A binder for this site has to cover exposed hydrophobic side chains while also suiting the charged groups beside them. The target, a MoaD/ThiS family protein from Pyrodictiaceae, presents strands bearing phenylalanine, leucine, valine and isoleucine, next to a loop and helix where arginine and aspartate lie close together.

The target sequence is: MNVLVNSNYYLRKLREGRLANINRQSQQDNTTIEVEVIGSLSAKLRTTKLVFSVKGRITVEELLALLANKLTSIFHNARPKPGILIFINGRDYRVYSKDELLGDRLKVVIIQVFHGG

The starting binder is a nanobody (VHH): QVQLQESGGGLVQAGGSLRLSCAASGSTSSITYYGWYRQAPGKQRELVAVITDVRTAYADSVKGRFTISRDNAKNTVYLQMDSLRPEDTAVYYCNAVDLSGGTKSYWGQGTQVTVSS

Predicted starting complex, target first:
Amino acid sequence: MNVLVNSNYYLRKLREGRLANINRQSQQDNTTIEVEVIGSLSAKLRTTKLVFSVKGRITVEELLALLANKLTSIFHNARPKPGILIFINGRDYRVYSKDELLGDRLKVVIIQVFHGG
Amino acid sequence: QVQLQESGGGLVQAGGSLRLSCAASGSTSSITYYGWYRQAPGKQRELVAVITDVRTAYADSVKGRFTISRDNAKNTVYLQMDSLRPEDTAVYYCNAVDLSGGTKSYWGQGTQVTVSS
Repeated sequence: MNVLVNSNYYLRKLREGRLANINRQSQQDNTTIEVEVIGSLSAKLRTTKLVFSVKGRITVEELLALLANKLTSIFHNARPKPGILIFINGRDYRVYSKDELLGDRLKVVIIQVFHGG
Repeated sequence: QVQLQESGGGLVQAGGSLRLSCAASGSTSSITYYGWYRQAPGKQRELVAVITDVRTAYADSVKGRFTISRDNAKNTVYLQMDSLRPEDTAVYYCNAVDLSGGTKSYWGQGTQVTVSS
């Protein structure tokens, strides 16, 4: 009985090598990140939208770290606090693989589902 | 376009149960999440529960008593409401949100839930 090697695993390993050793310098394209904050959270943070760019492509973990730096009150240890949902390009951030490089245009939506938050 | 139709509301004694249904039709494949909101007389509409591809979330006031779920075959979202209390009396609204291209929000007409003591 043989276990088929998942092609996503192989691509992930290549991205790890590229990020750590060589490809960081070759990835000059910017990633544009648009963050929209919805509902009562936008009033609490006194903002509805942030737009910024970073050099190269980034992973979900890198994006979360950037968001935690810009929106410190809703993160703890680079993770959203309980009751905060984050969507990237229409999908909950948890559906992306840890090492998967995201696209060059990221639409991030942040929602608080708890009022007591 | 997405159309939502709620059903299952009614009158129930405190401690009882109801199950609300929200039948979705139209371009539902692009919906990022569904939610249930409620609005009691004289109060602002509040989020009760949310369901995404990978998780559910609840307002503190209903956690442990209400359960959101979905049946993909019927394209229907449910809110199971147990241990109902008079303060749960409200019009309940189904909400569908599409975040793929921009924020598009769709609402049902609402269903009345009345919990008598």

All structures and outcomes here are computed, and none comes from an assay. Residues are numbered sequentially along each chain, without an antibody numbering scheme, and CDR1, CDR2 and CDR3 are the nanobody's variable loops. Each mutant is made from the best design so far and compared with it.

What does V54→I in CDR2 do? Predicted binding is essentially unchanged, so the starting design stays. The valine rests against target D92 and V95, whereas the larger isoleucine keeps only D92. The binder also shifts, bringing its V50 against target L85 and losing the hydrogen bond from its T32 to the backbone of target G90. These changes may roughly offset one another.

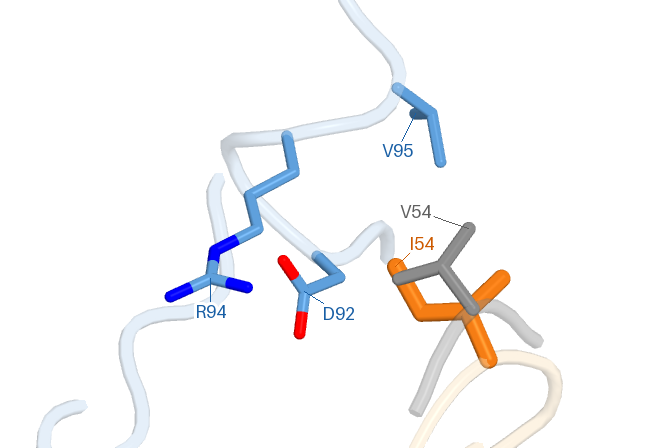
V54→I is shown near target D92, R94 and V95, with the old side chain gray, the new one orange and target residues blue. In every panel, a dashed line is a polar contact in that particular model; the text goes by what most predictions agree on, which may be fewer bonds.

How does Y58→S in CDR2 compare? It makes no clear difference to predicted affinity and is not kept. Tyrosine and serine alike only graze target F114, which suggests that the binder's ring contributes little here.

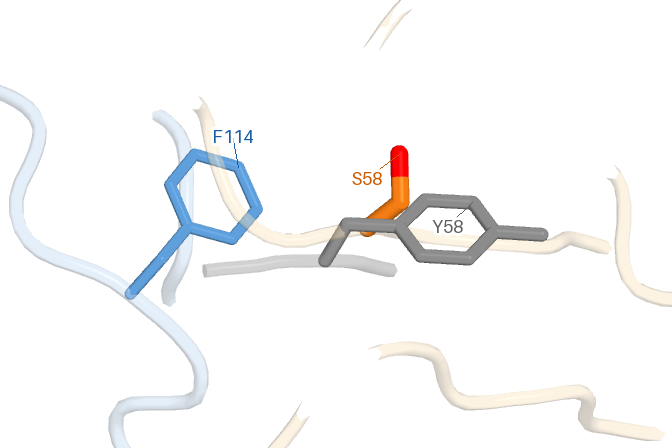
Y58→S is shown with target F114.

What happens with V50→S in CDR2? This mutant is predicted to bind worse. The valine lies against target V113, a match between nonpolar side chains, and with serine the model cannot place the binder reliably. A small hydroxyl side chain is probably a poor cover for that hydrophobic spot, and valine stays.

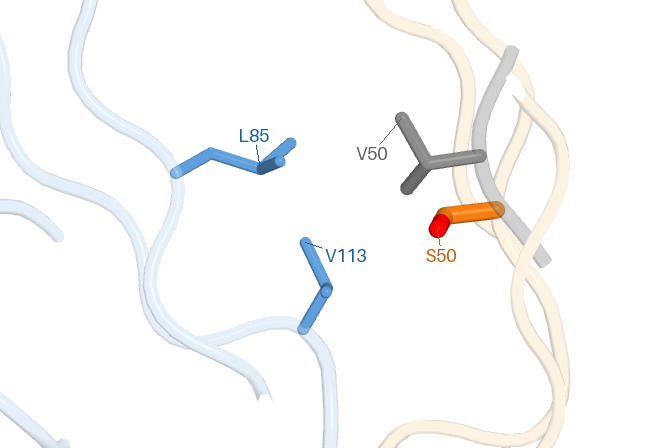
V50→S is shown with target L85 and V113.

How does T52→Y in CDR2 fare? The edit is expected to hurt and is dropped. The compact threonine sits against target F87, while the tyrosine mutant has no trustworthy modelled position. Aromatic rings can pair well, but they need room, and this part of the interface may be too tight for another.

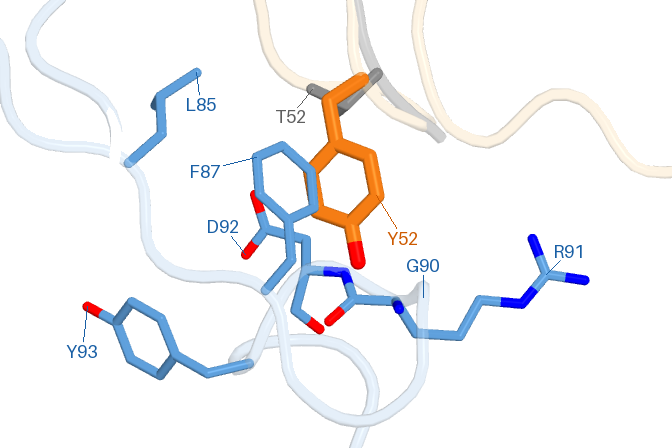
T52→Y is laid onto the earlier design's pose, with target L85, F87, G90, R91, D92 and Y93.

What follows from L99→K in CDR3? Predicted affinity falls, so leucine remains. It covers target F87 and V109 on the hydrophobic strands, and with lysine the binder's placement becomes uncertain. A likely reason is the cost of pulling a charged amine out of water to lie on a nonpolar surface.

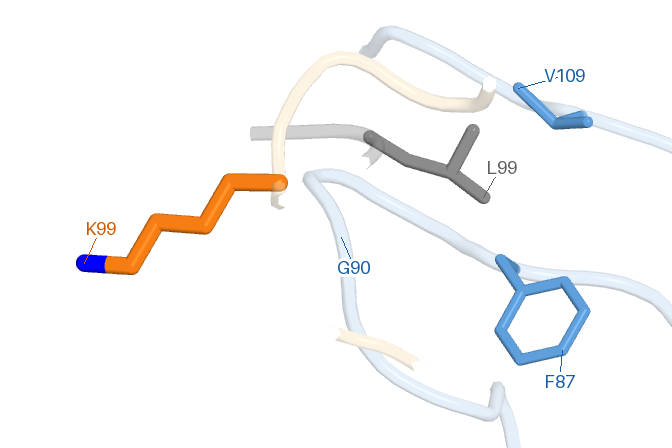
L99→K is laid onto the earlier design's pose, with target F87, G90 and V109.

What do D53→E and T56→S do together in CDR2? Predicted binding is improved, and both edits enter the best design so far. Glutamate preserves the salt bridge that aspartate makes with target R91 and, being a methylene longer, also reaches target V95. Neither threonine nor serine at binder position 56 makes a lasting contact. The added reach is a plausible explanation, but the paired change cannot assign credit to either edit.

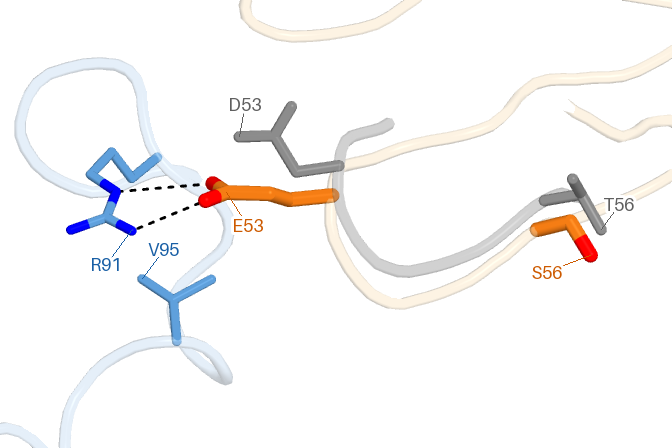
D53→E and T56→S are shown with target R91 and V95.

What does V54→I do in this new background? This time predicted binding is reduced, and valine is retained. Both side chains contact target D92, R94 and V95. Elsewhere, binder T52 loses its hydrogen bond to target D92, while binder R55 gains a salt bridge to that aspartate and binder T103 gains a hydrogen bond to target E36. The lost bond may matter more than the gains, though the contacts do not settle it. An edit's effect can depend on its neighbours.

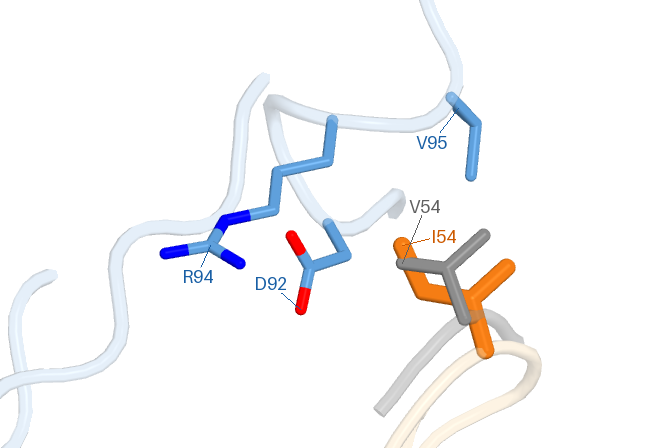
V54→I is shown with target D92, R94 and V95.

How does R55→T in CDR2 compare? Predicted affinity rises, and the edit is carried forward. The arginine touches target L85 but holds its positive charge near target R94. The short, neutral threonine instead settles against R94, so relief of repulsion probably contributes. Binder framework residues L47 and A59 also come into contact with target F114.

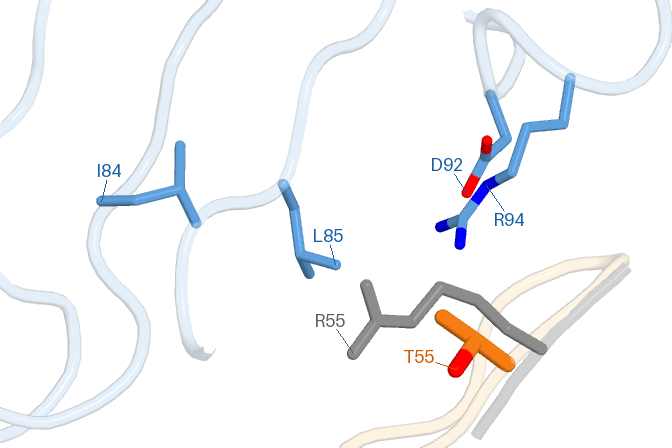
R55→T is shown with target I84, L85, D92 and R94.

What comes of pairing Y58→R in CDR2 with L99→I in CDR3? By the model, this mutant is much less likely to bind, and neither edit is kept. Binder position 58 still only brushes target F114, and isoleucine meets target F87 and V109 as leucine does. However, binder T32 loses its packing and hydrogen bond with target G90, and binder G101 loses its backbone hydrogen bond to target K107, although binder D60 gains contact with target G117. The added charge, the altered branching or both may disturb how the loops sit.

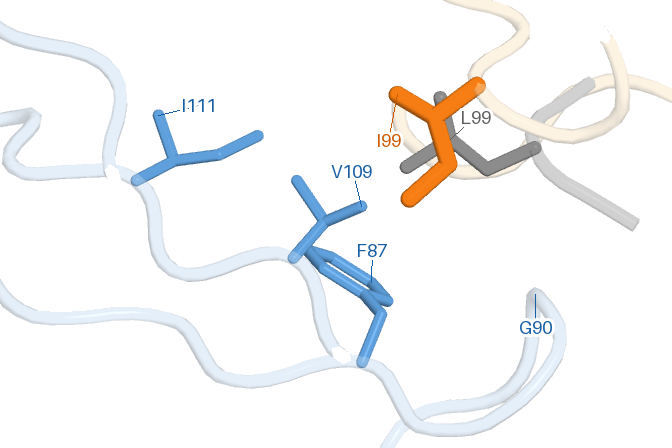
L99→I is shown with target F87, G90, V109 and I111.

What is the effect of Y33→F in CDR1? Predicted binding stays about level, and tyrosine remains. Without the hydroxyl, the contact with target L41 disappears, but the ring still lies on target F87 and I111. The ring therefore seems to supply the useful part of the interaction.

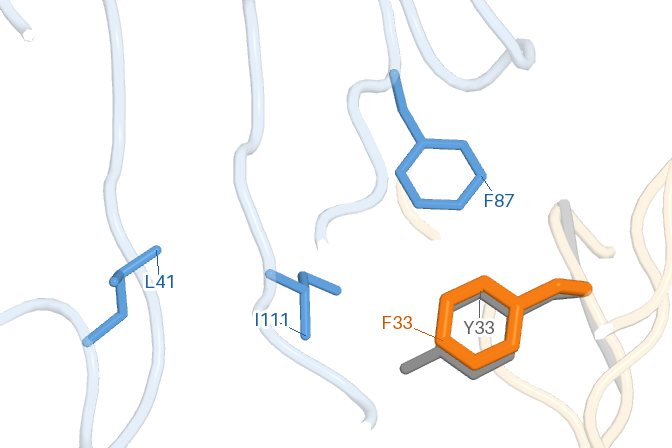
Y33→F is shown with target L41, F87 and I111.

How does S29→F in CDR1 fare? The mutant is predicted to bind better and becomes the best design so far. Neither serine nor phenylalanine touches the target consistently, and the gain in contact is elsewhere, with binder T52 now packing against target D92. An indirect effect on loop shape is possible, but the contacts offer no direct explanation.

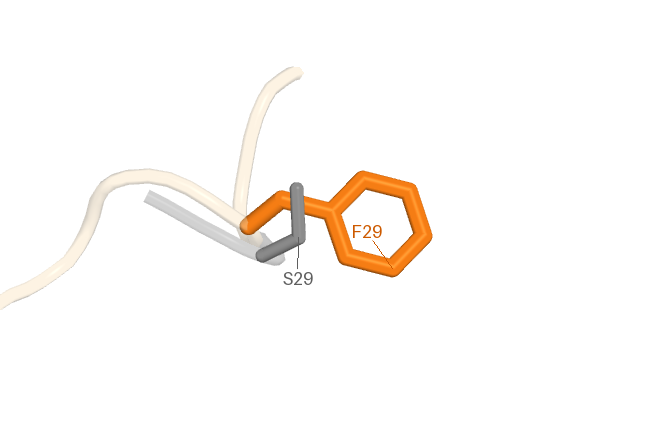
S29→F is shown with no target residue close enough to draw.

What happens when T55→P and Y58→V are combined in CDR2? Predicted affinity falls sharply, and both are discarded. Proline keeps the threonine's contact with target R94, and valine, like tyrosine, only skims target F114. Binder T52, however, loses both its hydrogen bond and its packing with target D92. Proline restricts the backbone and lacks an amide hydrogen, so it may distort the loop, although its effect cannot be separated from the valine's.

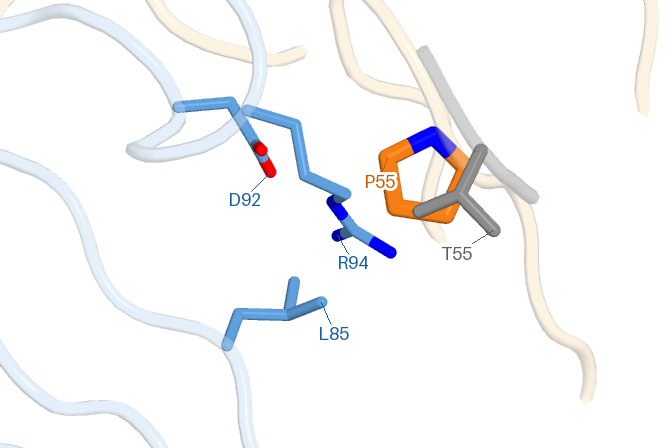
T55→P is shown with target L85, D92 and R94.

What does S100→E in CDR3 do? It is expected to hurt greatly, so serine stays. The serine lightly touches target N89 and G90, whereas glutamate finds no stable partner. The binder shifts, losing the salt bridge from its E53 to target R91 and the packing of its T52 on target D92. A longer, charged side chain may fit this edge poorly, with consequences as far away as CDR2.

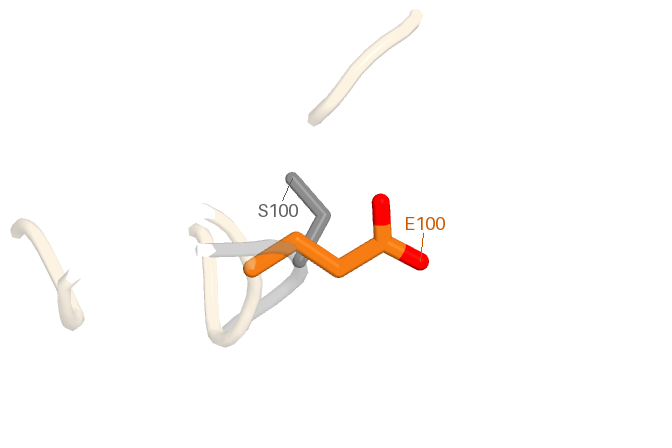
S100→E is shown with the old binder laid onto the new pose and no target residue close enough to draw.

How does Y33→F behave now that the binder carries F29? Again, predicted affinity hardly moves, and the edit is not adopted. Either ring rests on target F87 and I111, supporting the idea that the hydroxyl is dispensable.

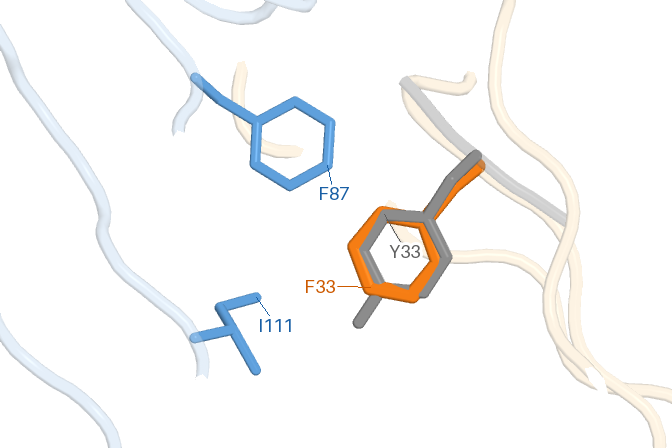
Y33→F is shown with target F87 and I111.

What results from Y33→V in CDR1 together with S100→N in CDR3? Predicted binding is greatly reduced, and the pair is dropped. Valine reaches target F87 but not I111, and asparagine keeps a faint touch on target G90 but not N89. Binder T32 loses its hydrogen bond and packing with target G90, and binder V50 leaves target L85. New contacts from binder T52, V97 and L99 to target L85, L41 and I111, respectively, apparently do not compensate. Losing the ring, the serine or both could be responsible.

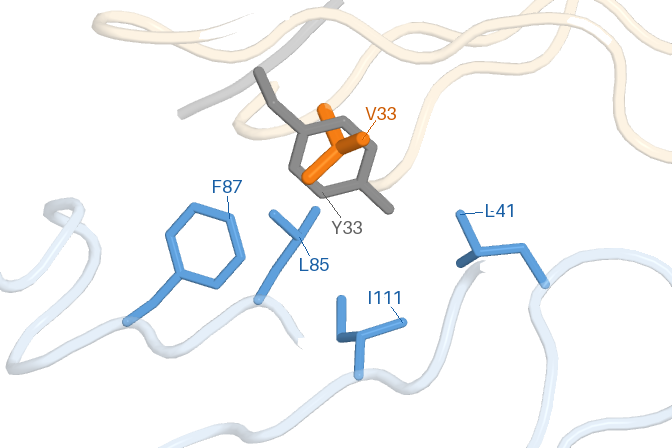
Y33→V is shown with target L41, L85, F87 and I111.

What about Y33→W in CDR1 with E53→D in CDR2? The mutant is predicted to bind far worse and is set aside. Beforehand, the tyrosine covers target F87 and I111, and the glutamate engages target R91 and V95. Afterwards, the model finds no dependable arrangement of the complex. Aspartate is accommodated in the starting design, which casts suspicion on the bulky tryptophan, but that edit is never tested alone.

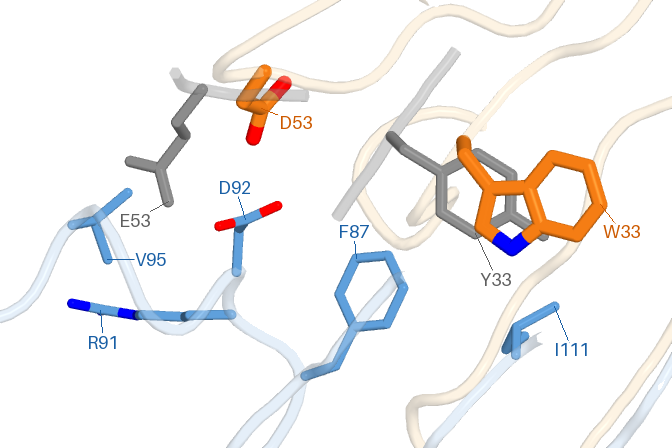
Y33→W and E53→D are shown with target F87, R91, D92, V95 and I111.

How does S100→A in CDR3 compare? Predicted affinity falls steeply, and serine is retained. The light contact with target N89 and G90 vanishes and the binder shifts. Alanine is small and neutral, so bulk and charge cannot account for every result at this position. The serine hydroxyl may help shape CDR3, though its slight target contacts do not explain so large an effect.

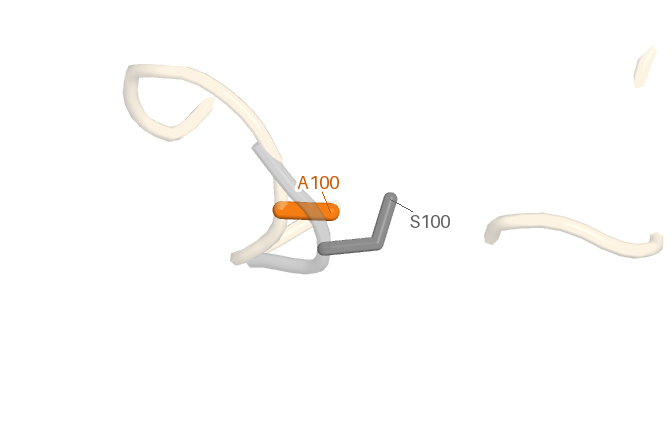
S100→A is shown with the old binder laid onto the new pose and no target residue close enough to draw.

What is the effect of T32→S in CDR1? This edit is expected to help, and it is kept. Serine preserves the contact with target F87 and the hydrogen bond to the backbone of target G90, while giving up the threonine's packing on that glycine. Removing the methyl may let the hydroxyl sit more comfortably against the target loop.

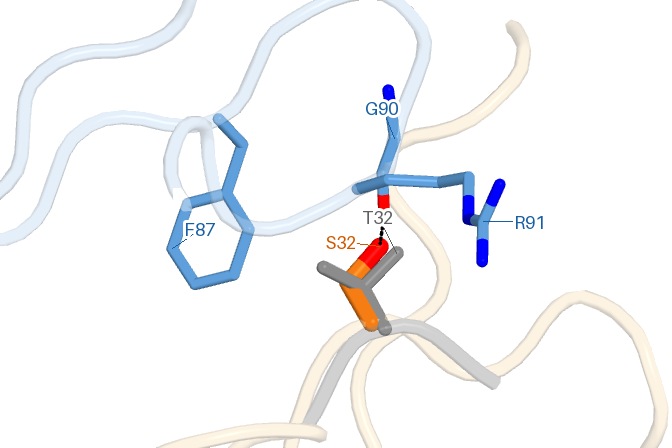
T32→S is shown with target F87, G90 and R91.

What does Y58→F in CDR2 do? Predicted binding is about the same, so tyrosine stays. Both rings make only glancing contact with target F114. Binder Y33 loses its contact with target I111 without an evident cost, a reminder that a modelled contact need not decide an outcome.

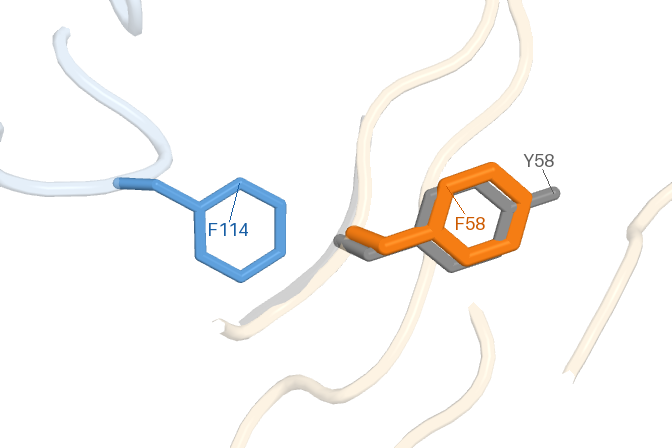
Y58→F is shown with target F114.

The best design overall carries S29→F, T32→S, D53→E, R55→T and T56→S. It is predicted to bind far better than the starting nanobody, and its interface is modelled with confidence.

Its sequence is: QVQLQESGGGLVQAGGSLRLSCAASGSTFSISYYGWYRQAPGKQRELVAVITEVTSAYADSVKGRFTISRDNAKNTVYLQMDSLRPEDTAVYYCNAVDLSGGTKSYWGQGTQVTVSS

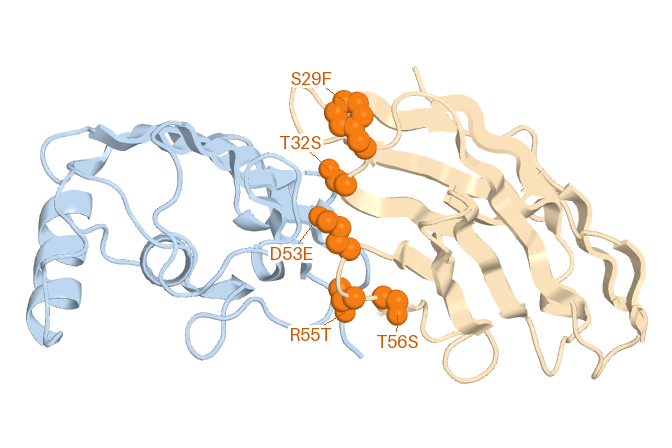
The whole final complex is shown with the target pale blue, the binder pale orange and the side chains that differ from the start as orange spheres.

On the target's hydrophobic face, the predictions favor nonpolar side chains of fitting size. Binder position 33 suits tyrosine or phenylalanine over target F87 and I111, position 99 suits leucine over target F87 and V109, and position 50 prefers valine to serine. Binder L47, A57 and A59 extend the cover to the patch formed by target V113 and F114.

Along the polar rim, they favor small hydroxyl side chains and compatible charges. Binder S32 and T52 both touch target F87 while hydrogen bonding to target G90 and D92, respectively. Binder E53 pairs with target R91, binder V54 and the neutral T55 lie against target R94, and the backbone of binder G101 bonds to target K107. The predictions also favor F29 and S100 in the binder, although these make little or no target contact, while its position 58 accepts tyrosine, phenylalanine or serine.

By the model, a binder should avoid positive charge beside target R94, lysine on the hydrophobic strands, a bulky ring at its position 52 and replacement of its S100. Valine or tryptophan at binder position 33, proline at 55, arginine or valine at 58 and isoleucine at 99 also deserve caution, though each is seen only alongside another edit.